# H:K52, H:S54, H:F104, L:F30, L:E32, L:R94 and neighbouring positions in an antibody Fv against the protease Prp

## The chemical problem

The target is Prp, the ribosomal processing cysteine protease, from a member of the Tissierellia. Enzymes of this family trim the N-terminal extension from a protein of the large ribosomal subunit. The surface considered here is built mainly from β-strands, and it mixes chemistries at close quarters: acidic side chains sit near lysines and an arginine, with aromatic and aliphatic side chains between them. A binder has to place charges of the correct sign opposite each charged group and also cover the greasy patches, without leaving a buried polar group unpaired. All structures and binding outcomes described below come from computation; none has been measured in the laboratory.

Target sequence, Prp: MTDIYIFKKKDLYYGFEMDGHADFSKENDILCASLSILSMNTPNSIEKICSIDSKDLNLEVRDGYLKMMIDIEKFDETKIRDIQTIIKTFEVGIISLKEVYNKYIEIYYKEV

Starting binder, an antibody Fv with heavy (H:) and light (L:) chains: VH: EVQLVQSGGDLVQPGGSLRLSCAVSGFTISSYIMTWVRQAPGRGLEWVSLIKRSGGTNYADSVKGRFTISRDNSKNTLYLQMNSLRVEDTAVYYCARSSTPNPFDRSFAYWGQGTLVTVSS VL: DIQMTQSPSALSASVGDRVTITCQASQDIFFELNWYQQKPGKAPKLLIYDADKLQTGVPSRFSGGGSGTDFTFTISSLQPEDIATYYCHQYFSRVLTFGQGTKVELK

In silico complex, binder last:
Amino acid sequence: MTDIYIFKKKDLYYGFEMDGHADFSKENDILCASLSILSMNTPNSIEKICSIDSKDLNLEVRDGYLKMMIDIEKFDETKIRDIQTIIKTFEVGIISLKEVYNKYIEIYYKEV
Amino acid sequence: EVQLVQSGGDLVQPGGSLRLSCAVSGFTISSYIMTWVRQAPGRGLEWVSLIKRSGGTNYADSVKGRFTISRDNSKNTLYLQMNSLRVEDTAVYYCARSSTPNPFDRSFAYWGQGTLVTVSS
Amino acid sequence: DIQMTQSPSALSASVGDRVTITCQASQDIFFELNWYQQKPGKAPKLLIYDADKLQTGVPSRFSGGGSGTDFTFTISSLQPEDIATYYCHQYFSRVLTFGQGTKVELK
Repeated sequence: MTDIYIFKKKDLYYGFEMDGHADFSKENDILCASLSILSMNTPNSIEKICSIDSKDLNLEVRDGYLKMMIDIEKFDETKIRDIQTIIKTFEVGIISLKEVYNKYIEIYYKEV
Repeated sequence: EVQLVQSGGDLVQPGGSLRLSCAVSGFTISSYIMTWVRQAPGRGLEWVSLIKRSGGTNYADSVKGRFTISRDNSKNTLYLQMNSLRVEDTAVYYCARSSTPNPFDRSFAYWGQGTLVTVSS
Repeated sequence: DIQMTQSPSALSASVGDRVTITCQASQDIFFELNWYQQKPGKAPKLLIYDADKLQTGVPSRFSGGGSGTDFTFTISSLQPEDIATYYCHQYFSRVLTFGQGTKVELK
């Protein structure tokens, strides 16, 4: 079971937390790879595309775990918009995976 | 009335195993986050592990690979299986429940009475 | 792991005094901090959650504040029953950690 928390306040996205891994079965191997790329590509894209300092991502990475949380109000409107788009792209990908792997993924929305 | 009743504390030798139980009543165990917190004699609180509503588990680095948190939903009981016990695992162990059913609530308003585990040669 | 450092480690105060305890996190934990009270031989009791929210049934003389790395816990007017050890507790990280505790004694 993989638990995914999307951090929001009003309509603004602040980040996400992904905790857990699928089993080593054939289905779970595909799910693991898909979750890994979707989750890691998000902070990487924010750092590379939005030119956000890695320290501002408040990133925690552990085996089977990833958390990113950004204090987005400290950035200008252009950066905020780009960060929103990238986090929403992650959300779209996770929702799509849940449609296929419903019993392995839970999605929660946490107000921050 | 919410109640958490603990059992299974004992004196064990280093390298031994022990299973703690936390029988709950007044709520459905799978609807809340459940946790274990320990306190060595004369020391502060130390988080040990938790089990989420989803059944996903988290562990402190000091116990990872040696301790297993689990629940039996049909018995409304939380467990902590402790293997490869060390002298530094000597503590009072508390079970606790999250304050609300909210799946990300990490505040713990309801606690068991505690049970002593002593690891000594 | 996120280190939580409480100050002071112990204090003595008189009934009616304002007591302030601080908790410092080794990194930004936003508002994800709770405060617990523990009396000898008893389980911890949740007083404050999410940095500044009062738990149901907890007297209003208890309050919390702060965000980021610096947090405060205040007893506006110390009562004899408030003699206990107080712990901050962060849940920002997957690995939850407590401060080392602050023992509050009656002067």

Binder residues carry the prefix H: or L:, and unprefixed residues belong to the target. Numbering runs sequentially along each chain and does not follow an antibody numbering scheme.

The acidic groups at the site include D3, E17, D19 and E60, and the basic ones R62, K67 and K110. Y5, F7, Y65, M69, I70, Y108 and V112 supply the nonpolar and aromatic surface. In the starting model, H:K52 and H:S54 in CDR-H2 face the acids D3 and D19, while H:F104 in CDR-H3 lies against Y5 and K110. On the light chain, L:E32 pairs with K67 and K110, L:F30 and L:F92 cover the region around M69, and L:R94 pairs with D19. This design is the first reference, and each variant below is compared with the reference current at that point.

## L:E32Q

Predicted binding of the binder after L:E32Q is far worse than that of the reference. The position lies in CDR-L1, where the glutamate forms salt bridges with the target's K67 and K110. With glutamine there, the model does not settle on a trustworthy placement, so the new contacts cannot be read in detail. Glutamine is similar in size but carries no charge, and the lost attraction to two lysines is a likely reason for the fall. The glutamate stays in the reference.

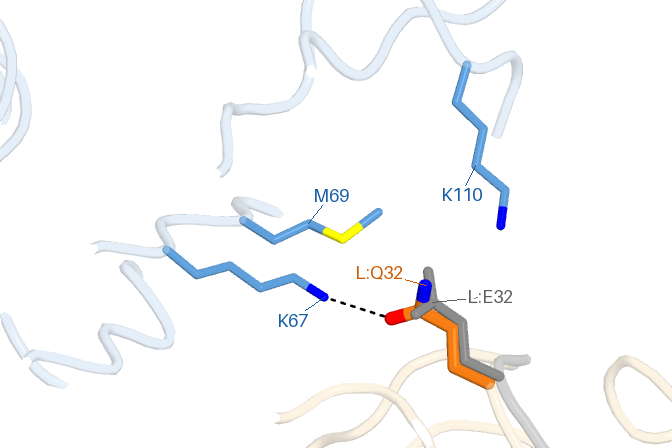
Close-up of L:E32Q near the target's K67, M69 and K110, with the old side chain in gray, the new one in orange and target residues in blue. The close-ups each come from a single predicted structure, whose polar contacts are dashed; the description keeps to bonds found in a majority of the models.

## L:E32M

Once L:E32M is made, the binder is predicted to grip the target more loosely than the reference does. The same CDR-L1 position now holds a flexible nonpolar side chain. The salt bridges to K67 and K110 are gone, and the methionine instead rests against M69, while neighbouring L:F31 gains contact with K110. The new nonpolar contact suits M69, but in this setting it probably does not repay the lost charge pairing with the lysines. The reference is unchanged.

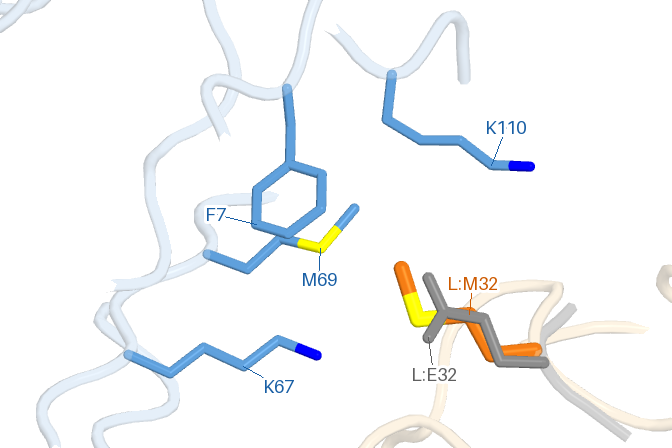
Close-up of L:E32M beside the target's F7, K67, M69 and K110.

## H:S99E

The H:S99E variant probably binds about as strongly as the reference. The serine sits in CDR-H3 but has no steady contact with the target, and the glutamate that replaces it has none either. A new negative charge that meets no partner and no opponent would be expected to matter little, which fits the prediction. The change is not carried forward.

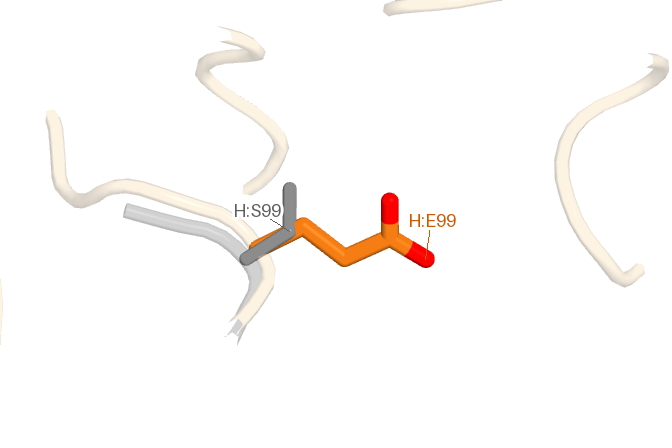
Close-up of H:S99E, with no target residue close enough to be drawn.

## H:S54R

Predicted binding of the binder after H:S54R is on par with that of the reference. In CDR-H2, the serine forms a hydrogen bond to D3. The arginine replaces it with salt bridges to D3 and E106 and also lies against M1 and E106. Elsewhere, the backbone of H:P103 gains a hydrogen bond to Y5. A positive charge suits this acidic corner, yet the added contacts bring no predicted gain, and the contacts alone do not say why. The serine is kept.

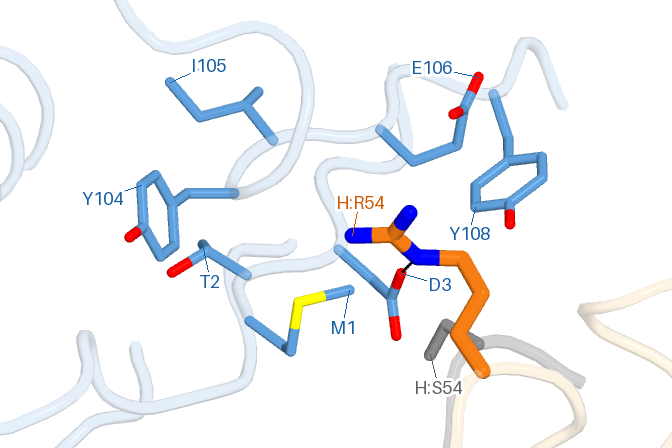
Close-up of H:S54R among target residues including M1, D3, E106 and Y108.

## H:K52P

Once H:K52P is made, the binder is predicted to grip the target more tightly than the reference does. The lysine, in CDR-H2, forms salt bridges with D3 and D19; the proline has no charge and only grazes D19. The whole pose shifts with the change. H:S54 exchanges its hydrogen bond to D3 for one to D19, and H:P103 and H:F104 both come to lie against D3. The hydrogen bond from H:N58 to D19 and the salt bridge from H:D61 to R62 are lost.

Judged by charge alone, this change should cost binding, so the contacts do not account for the predicted gain. The rearranged pose may be responsible, but that remains a guess. H:K52P is carried forward, and the design containing it is the new reference.

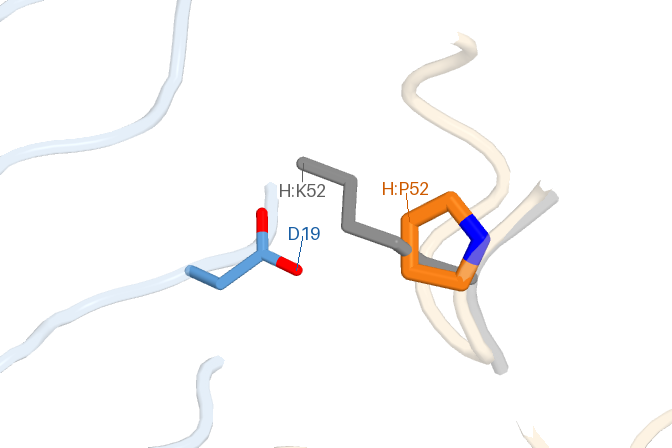
Close-up of H:K52P near the target's D19, with the old binder laid onto the new pose.

## H:F104Y

The H:F104Y variant probably binds far less strongly than the reference, which now contains H:P52. In that reference, the CDR-H3 phenylalanine lies against D3, I4, Y5, E17, M18 and D19. With tyrosine, the model no longer gives a placement that can be relied on, so no contacts can be assigned to the new side chain. The change adds a single hydroxyl to the ring. That group may lack a suitable partner in this pose, though the model cannot show it. The phenylalanine remains.

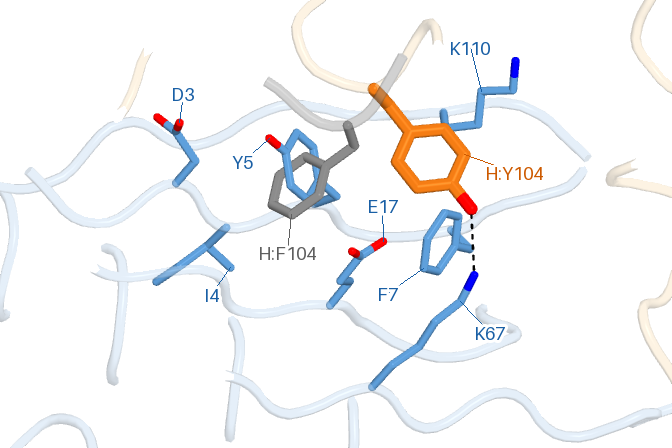
Close-up of H:F104Y among target residues including D3, Y5, E17, K67 and K110.

## H:P52K + H:N102E + H:F104Y

Predicted binding of the binder after H:P52K + H:N102E + H:F104Y is better than that of the reference. The pose shifts again. In CDR-H2, the restored lysine regains its salt bridges with D3 and D19, H:S54 returns to D3, and H:N58 again hydrogen-bonds to D19. In CDR-H3, H:N102 only grazed Y5 and Y108, and its glutamate replacement has no steady contact with the target. H:Y104 now lies against Y5, F7 and K110 and hydrogen-bonds to E17 and K67. L:D1 also gains a salt bridge with R62.

Tyrosine suits a spot where aromatic and charged residues meet, because its ring can cover the former while its hydroxyl pairs with the latter. Still, the three changes arrive together, so the gain cannot be assigned to any one of them. All three are carried forward into the new reference, which has lysine at H:52 once more.

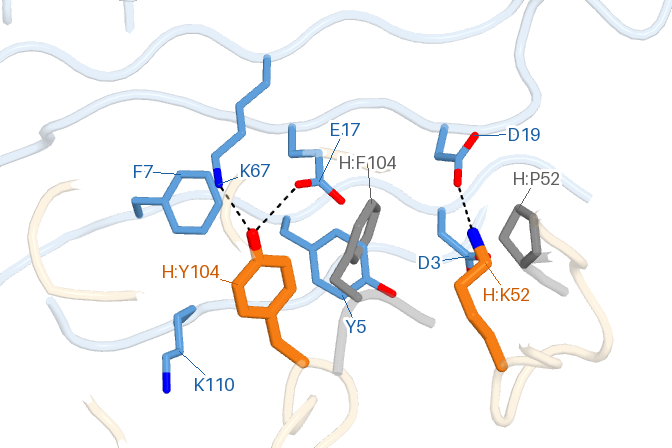
Close-up of H:F104Y and H:P52K near the target's D3, Y5, F7, E17, D19, K67 and K110.

## L:E32M on the new reference

Once L:E32M is made in this new setting, the binder is predicted to grip the target far more tightly than the reference does. Here the CDR-L1 glutamate has a salt bridge with K67 only, not with K110. The methionine gives that up and rests against M69, a nonpolar partner of its own kind. The side chain of L:R94 also loses a hydrogen bond to the backbone of D63.

The same substitution was predicted to weaken the starting design. One difference is that H:Y104 now hydrogen-bonds to K67, so the lysine may depend less on the glutamate; this is an inference from the contacts and has not been tested separately. L:E32M is carried forward, and the design becomes the reference.

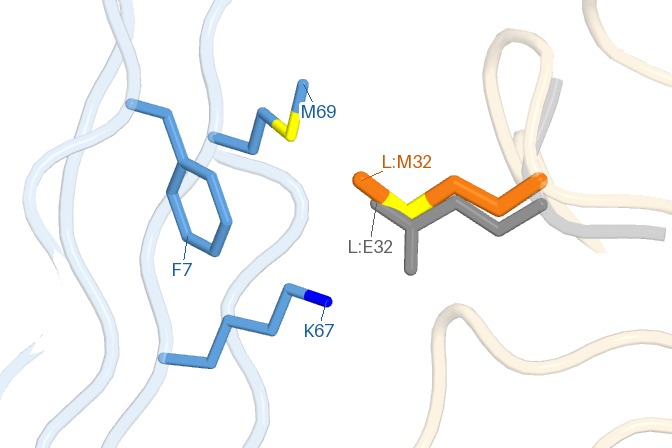
Close-up of L:E32M beside the target's F7, K67 and M69.

## H:S54N + L:F30Y + L:F92Y

The H:S54N + L:F30Y + L:F92Y variant probably binds far less strongly than the reference. Most contacts at the changed positions survive. In CDR-H2, H:N54 keeps a hydrogen bond to D3. In CDR-L1, L:Y30 still lies against M69, I70 and D71 and adds hydrogen bonds to N58 and to the backbone of M69, I70 and D71. In CDR-L3, L:Y92 keeps its backbone hydrogen bond to K67 and its cover of K67 and M69, and its side chain adds a hydrogen bond to the backbone of N58.

The visible losses are at L:R94, whose backbone hydrogen bond to E60 and contact with R62 disappear. These seem small beside the size of the predicted drop, so the contacts do not explain it well, and the three changes cannot be separated. None is kept.

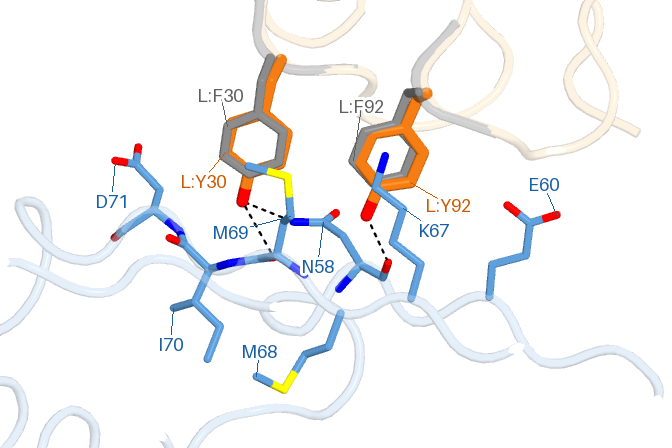
Close-up of L:F92Y and L:F30Y among target residues including N58, K67, M69, I70 and D71.

## H:S54Y

Predicted binding of the binder after H:S54Y is worse than that of the reference. The CDR-H2 serine's hydrogen bond to D3 is lost, and the tyrosine lies against Y108 instead. Contact between two aromatic residues is reasonable in itself, but it probably does not make up for leaving the acidic D3 without this polar partner. The serine stays.

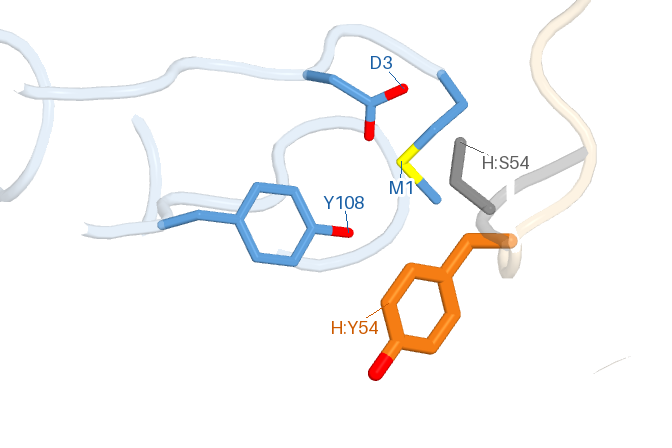
Close-up of H:S54Y near the target's M1, D3 and Y108.

## H:Y104F

Once H:Y104F is made, the binder is predicted to grip the target more loosely than the reference does. This change isolates the CDR-H3 hydroxyl in the current setting. The phenylalanine keeps the ring's contacts with Y5, F7, E17 and K110 but loses the hydrogen bonds to E17 and K67. The backbone of H:P103 gains a hydrogen bond to Y5, apparently without making up the difference. The likely reason for the drop is the loss of polar pairing with two charged residues. The tyrosine stays.

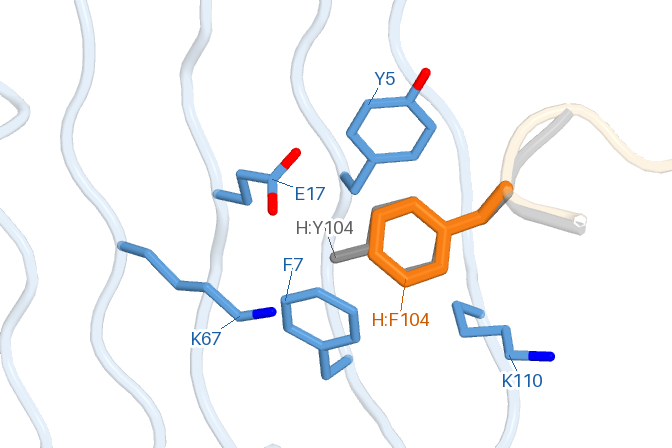
Close-up of H:Y104F near the target's Y5, F7, E17, K67 and K110.

## H:K52L + H:S54H + L:F30R

The H:K52L + H:S54H + L:F30R variant probably binds far less strongly than the reference. In CDR-H2, H:L52 loses the salt bridges to D3 and D19 and rests against H21, while H:H54 keeps a hydrogen bond to D3 and touches M1. H:N58 gains a hydrogen bond to H21. In CDR-L1, L:R30 gives up the phenylalanine's cover of N58, I70 and D71, keeping contact with M69 and adding Y14.

Lost charge pairing at one position and lost aromatic cover at the other could both contribute, but the joint test does not divide the blame. All three changes are dropped.

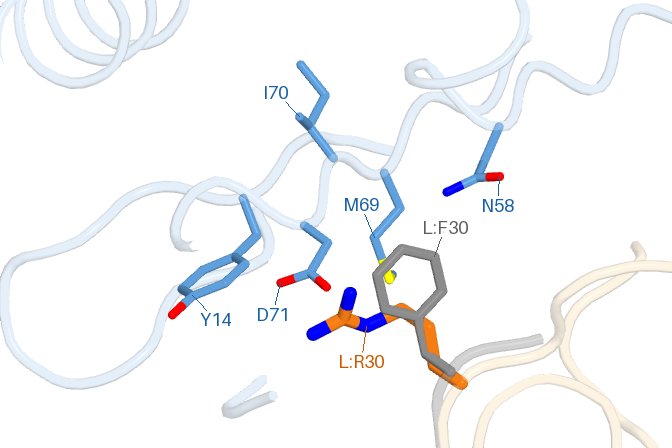
Close-up of L:F30R near the target's Y14, N58, M69, I70 and D71.

## L:R94E

Predicted binding of the binder after L:R94E is far worse than that of the reference. The CDR-L3 arginine forms a salt bridge with D19 and lies against R62 and Y65, while its backbone hydrogen-bonds to E60. The glutamate keeps the backbone bond and gains a salt bridge with R62, but its negative charge now sits close to D19 and E60. On the heavy chain, H:K52 and H:S54 lose their links to D3, and H:N58 loses its bond to D19. Repulsion between like charges is the probable cause. The arginine is retained.

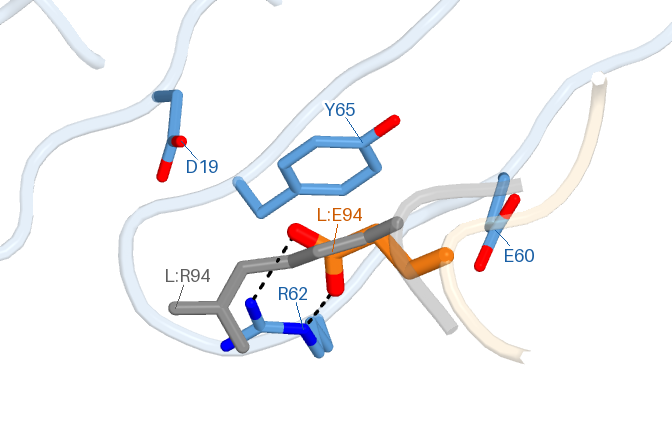
Close-up of L:R94E near the target's D19, E60, R62 and Y65.

## H:R106F

Once H:R106F is made, the binder is predicted to grip the target about as tightly as the reference does. The CDR-H3 arginine only grazes Y5 and E17, and the phenylalanine finds no steady contact. L:R94 gains contact with D19, while H:N58 loses its hydrogen bond there. A side chain that contributes little contact can probably be exchanged at little cost. The arginine remains in the reference.

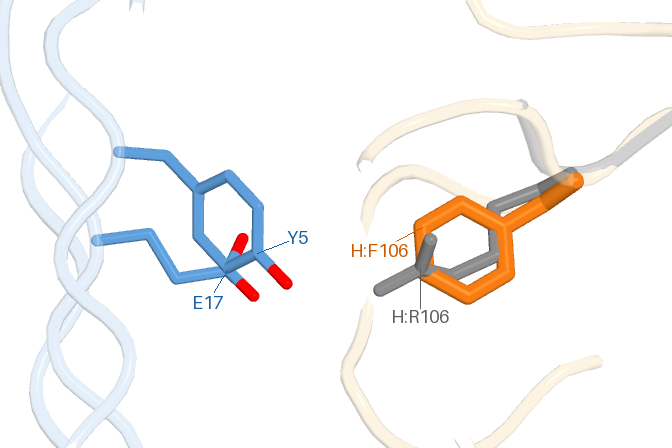
Close-up of H:R106F near the target's Y5 and E17.

## L:F31L

The L:F31L variant probably binds about as strongly as the reference. The CDR-L1 phenylalanine lies against V112, close to the target's C-terminal end. The smaller leucine has no steady contact with the target, while the side chain of L:R94 gains a hydrogen bond to the backbone of D63. The contact with V112 therefore seems to carry little weight in the prediction. The phenylalanine is kept.

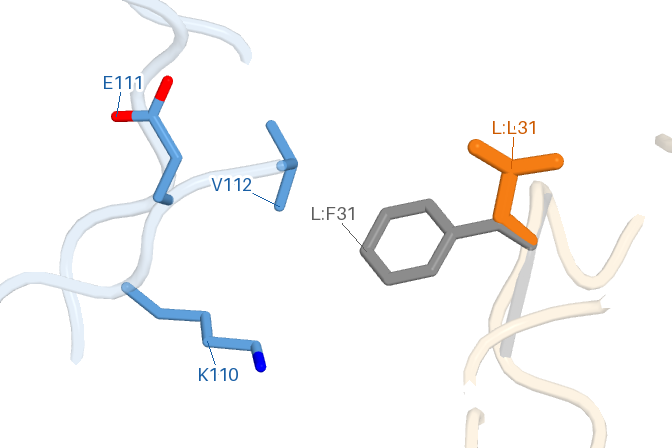
Close-up of L:F31L near the target's K110, E111 and V112.

## L:F31Y

Predicted binding of the binder after L:F31Y is on par with that of the reference. Tyrosine keeps the aromatic ring and its contact with V112, and its added hydroxyl makes no hydrogen bond to the target in the model. With the main contact preserved and no new one formed, an even result is unsurprising. The phenylalanine stays.

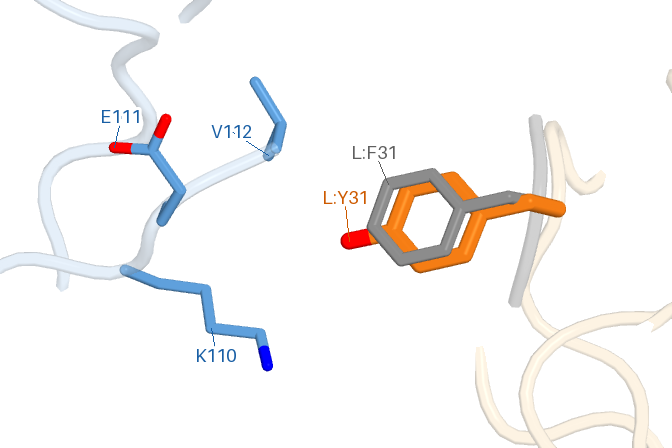
Close-up of L:F31Y near the target's K110, E111 and V112.

## The best design

The best design overall is the reference set by the second L:E32M variant. It differs from the starting binder by H:N102E, H:F104Y and L:E32M, and its predicted binding is far better than the start's. H:52 is lysine, as it was at the outset.

Best binder, heavy (H:) and light (L:) chains: VH: EVQLVQSGGDLVQPGGSLRLSCAVSGFTISSYIMTWVRQAPGRGLEWVSLIKRSGGTNYADSVKGRFTISRDNSKNTLYLQMNSLRVEDTAVYYCARSSTPEPYDRSFAYWGQGTLVTVSS VL: DIQMTQSPSALSASVGDRVTITCQASQDIFFMLNWYQQKPGKAPKLLIYDADKLQTGVPSRFSGGGSGTDFTFTISSLQPEDIATYYCHQYFSRVLTFGQGTKVELK

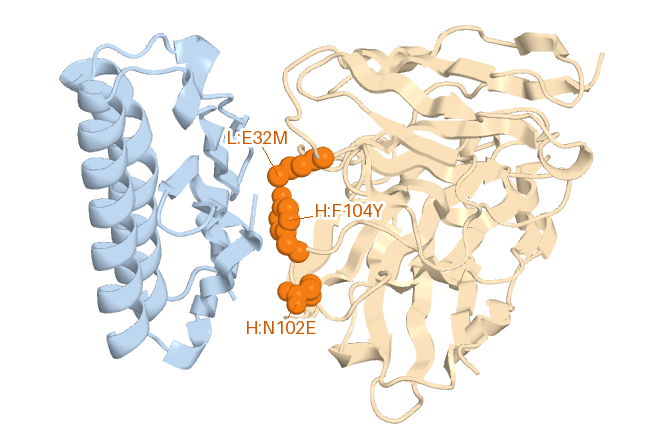
The whole complex, with the target in pale blue, the binder in pale orange and the side chains that differ from the start as orange spheres.

## What this target wants from a binder

The predictions favor a binder that answers the acids of this site with positive or hydrogen-bonding groups. The clearest case is L:94, where arginine faces D19 and a reversal of charge is heavily penalized. At H:54, a small polar residue that reaches D3 serves well; arginine, tested in the starting design, is predicted to be equally acceptable, whereas tyrosine, which abandons D3, is not. H:K52 pairs with D3 and D19 in the best design, but proline was favored in an earlier pose, so lysine is a sound choice there and not a proven requirement.

H:104 wants an aromatic ring to cover Y5 and F7, and in the best design it also wants the tyrosine hydroxyl that pairs with E17 and K67. The same hydroxyl was predicted to be unwelcome in the pose with H:P52, so its value depends on the surroundings. L:32 teaches a similar lesson: glutamate suits the lysines in the starting design, while methionine, set against M69, is strongly favored once the heavy chain has changed. A change that fares poorly in one setting may deserve another test after the pose moves.

Phenylalanines at L:30 and L:92 cover the region around M69 and are best left alone, although their replacements were only tested in combination with other changes. L:31, H:99 and H:106 tolerate the substitutions tried and offer little leverage. The role of H:N102E remains open, since it was never tested by itself. Above all, the predictions advise against placing negative charge beside D19 and E60, or giving up a polar link to D3 or E17 for nonpolar contact alone, unless the whole pose rearranges to compensate.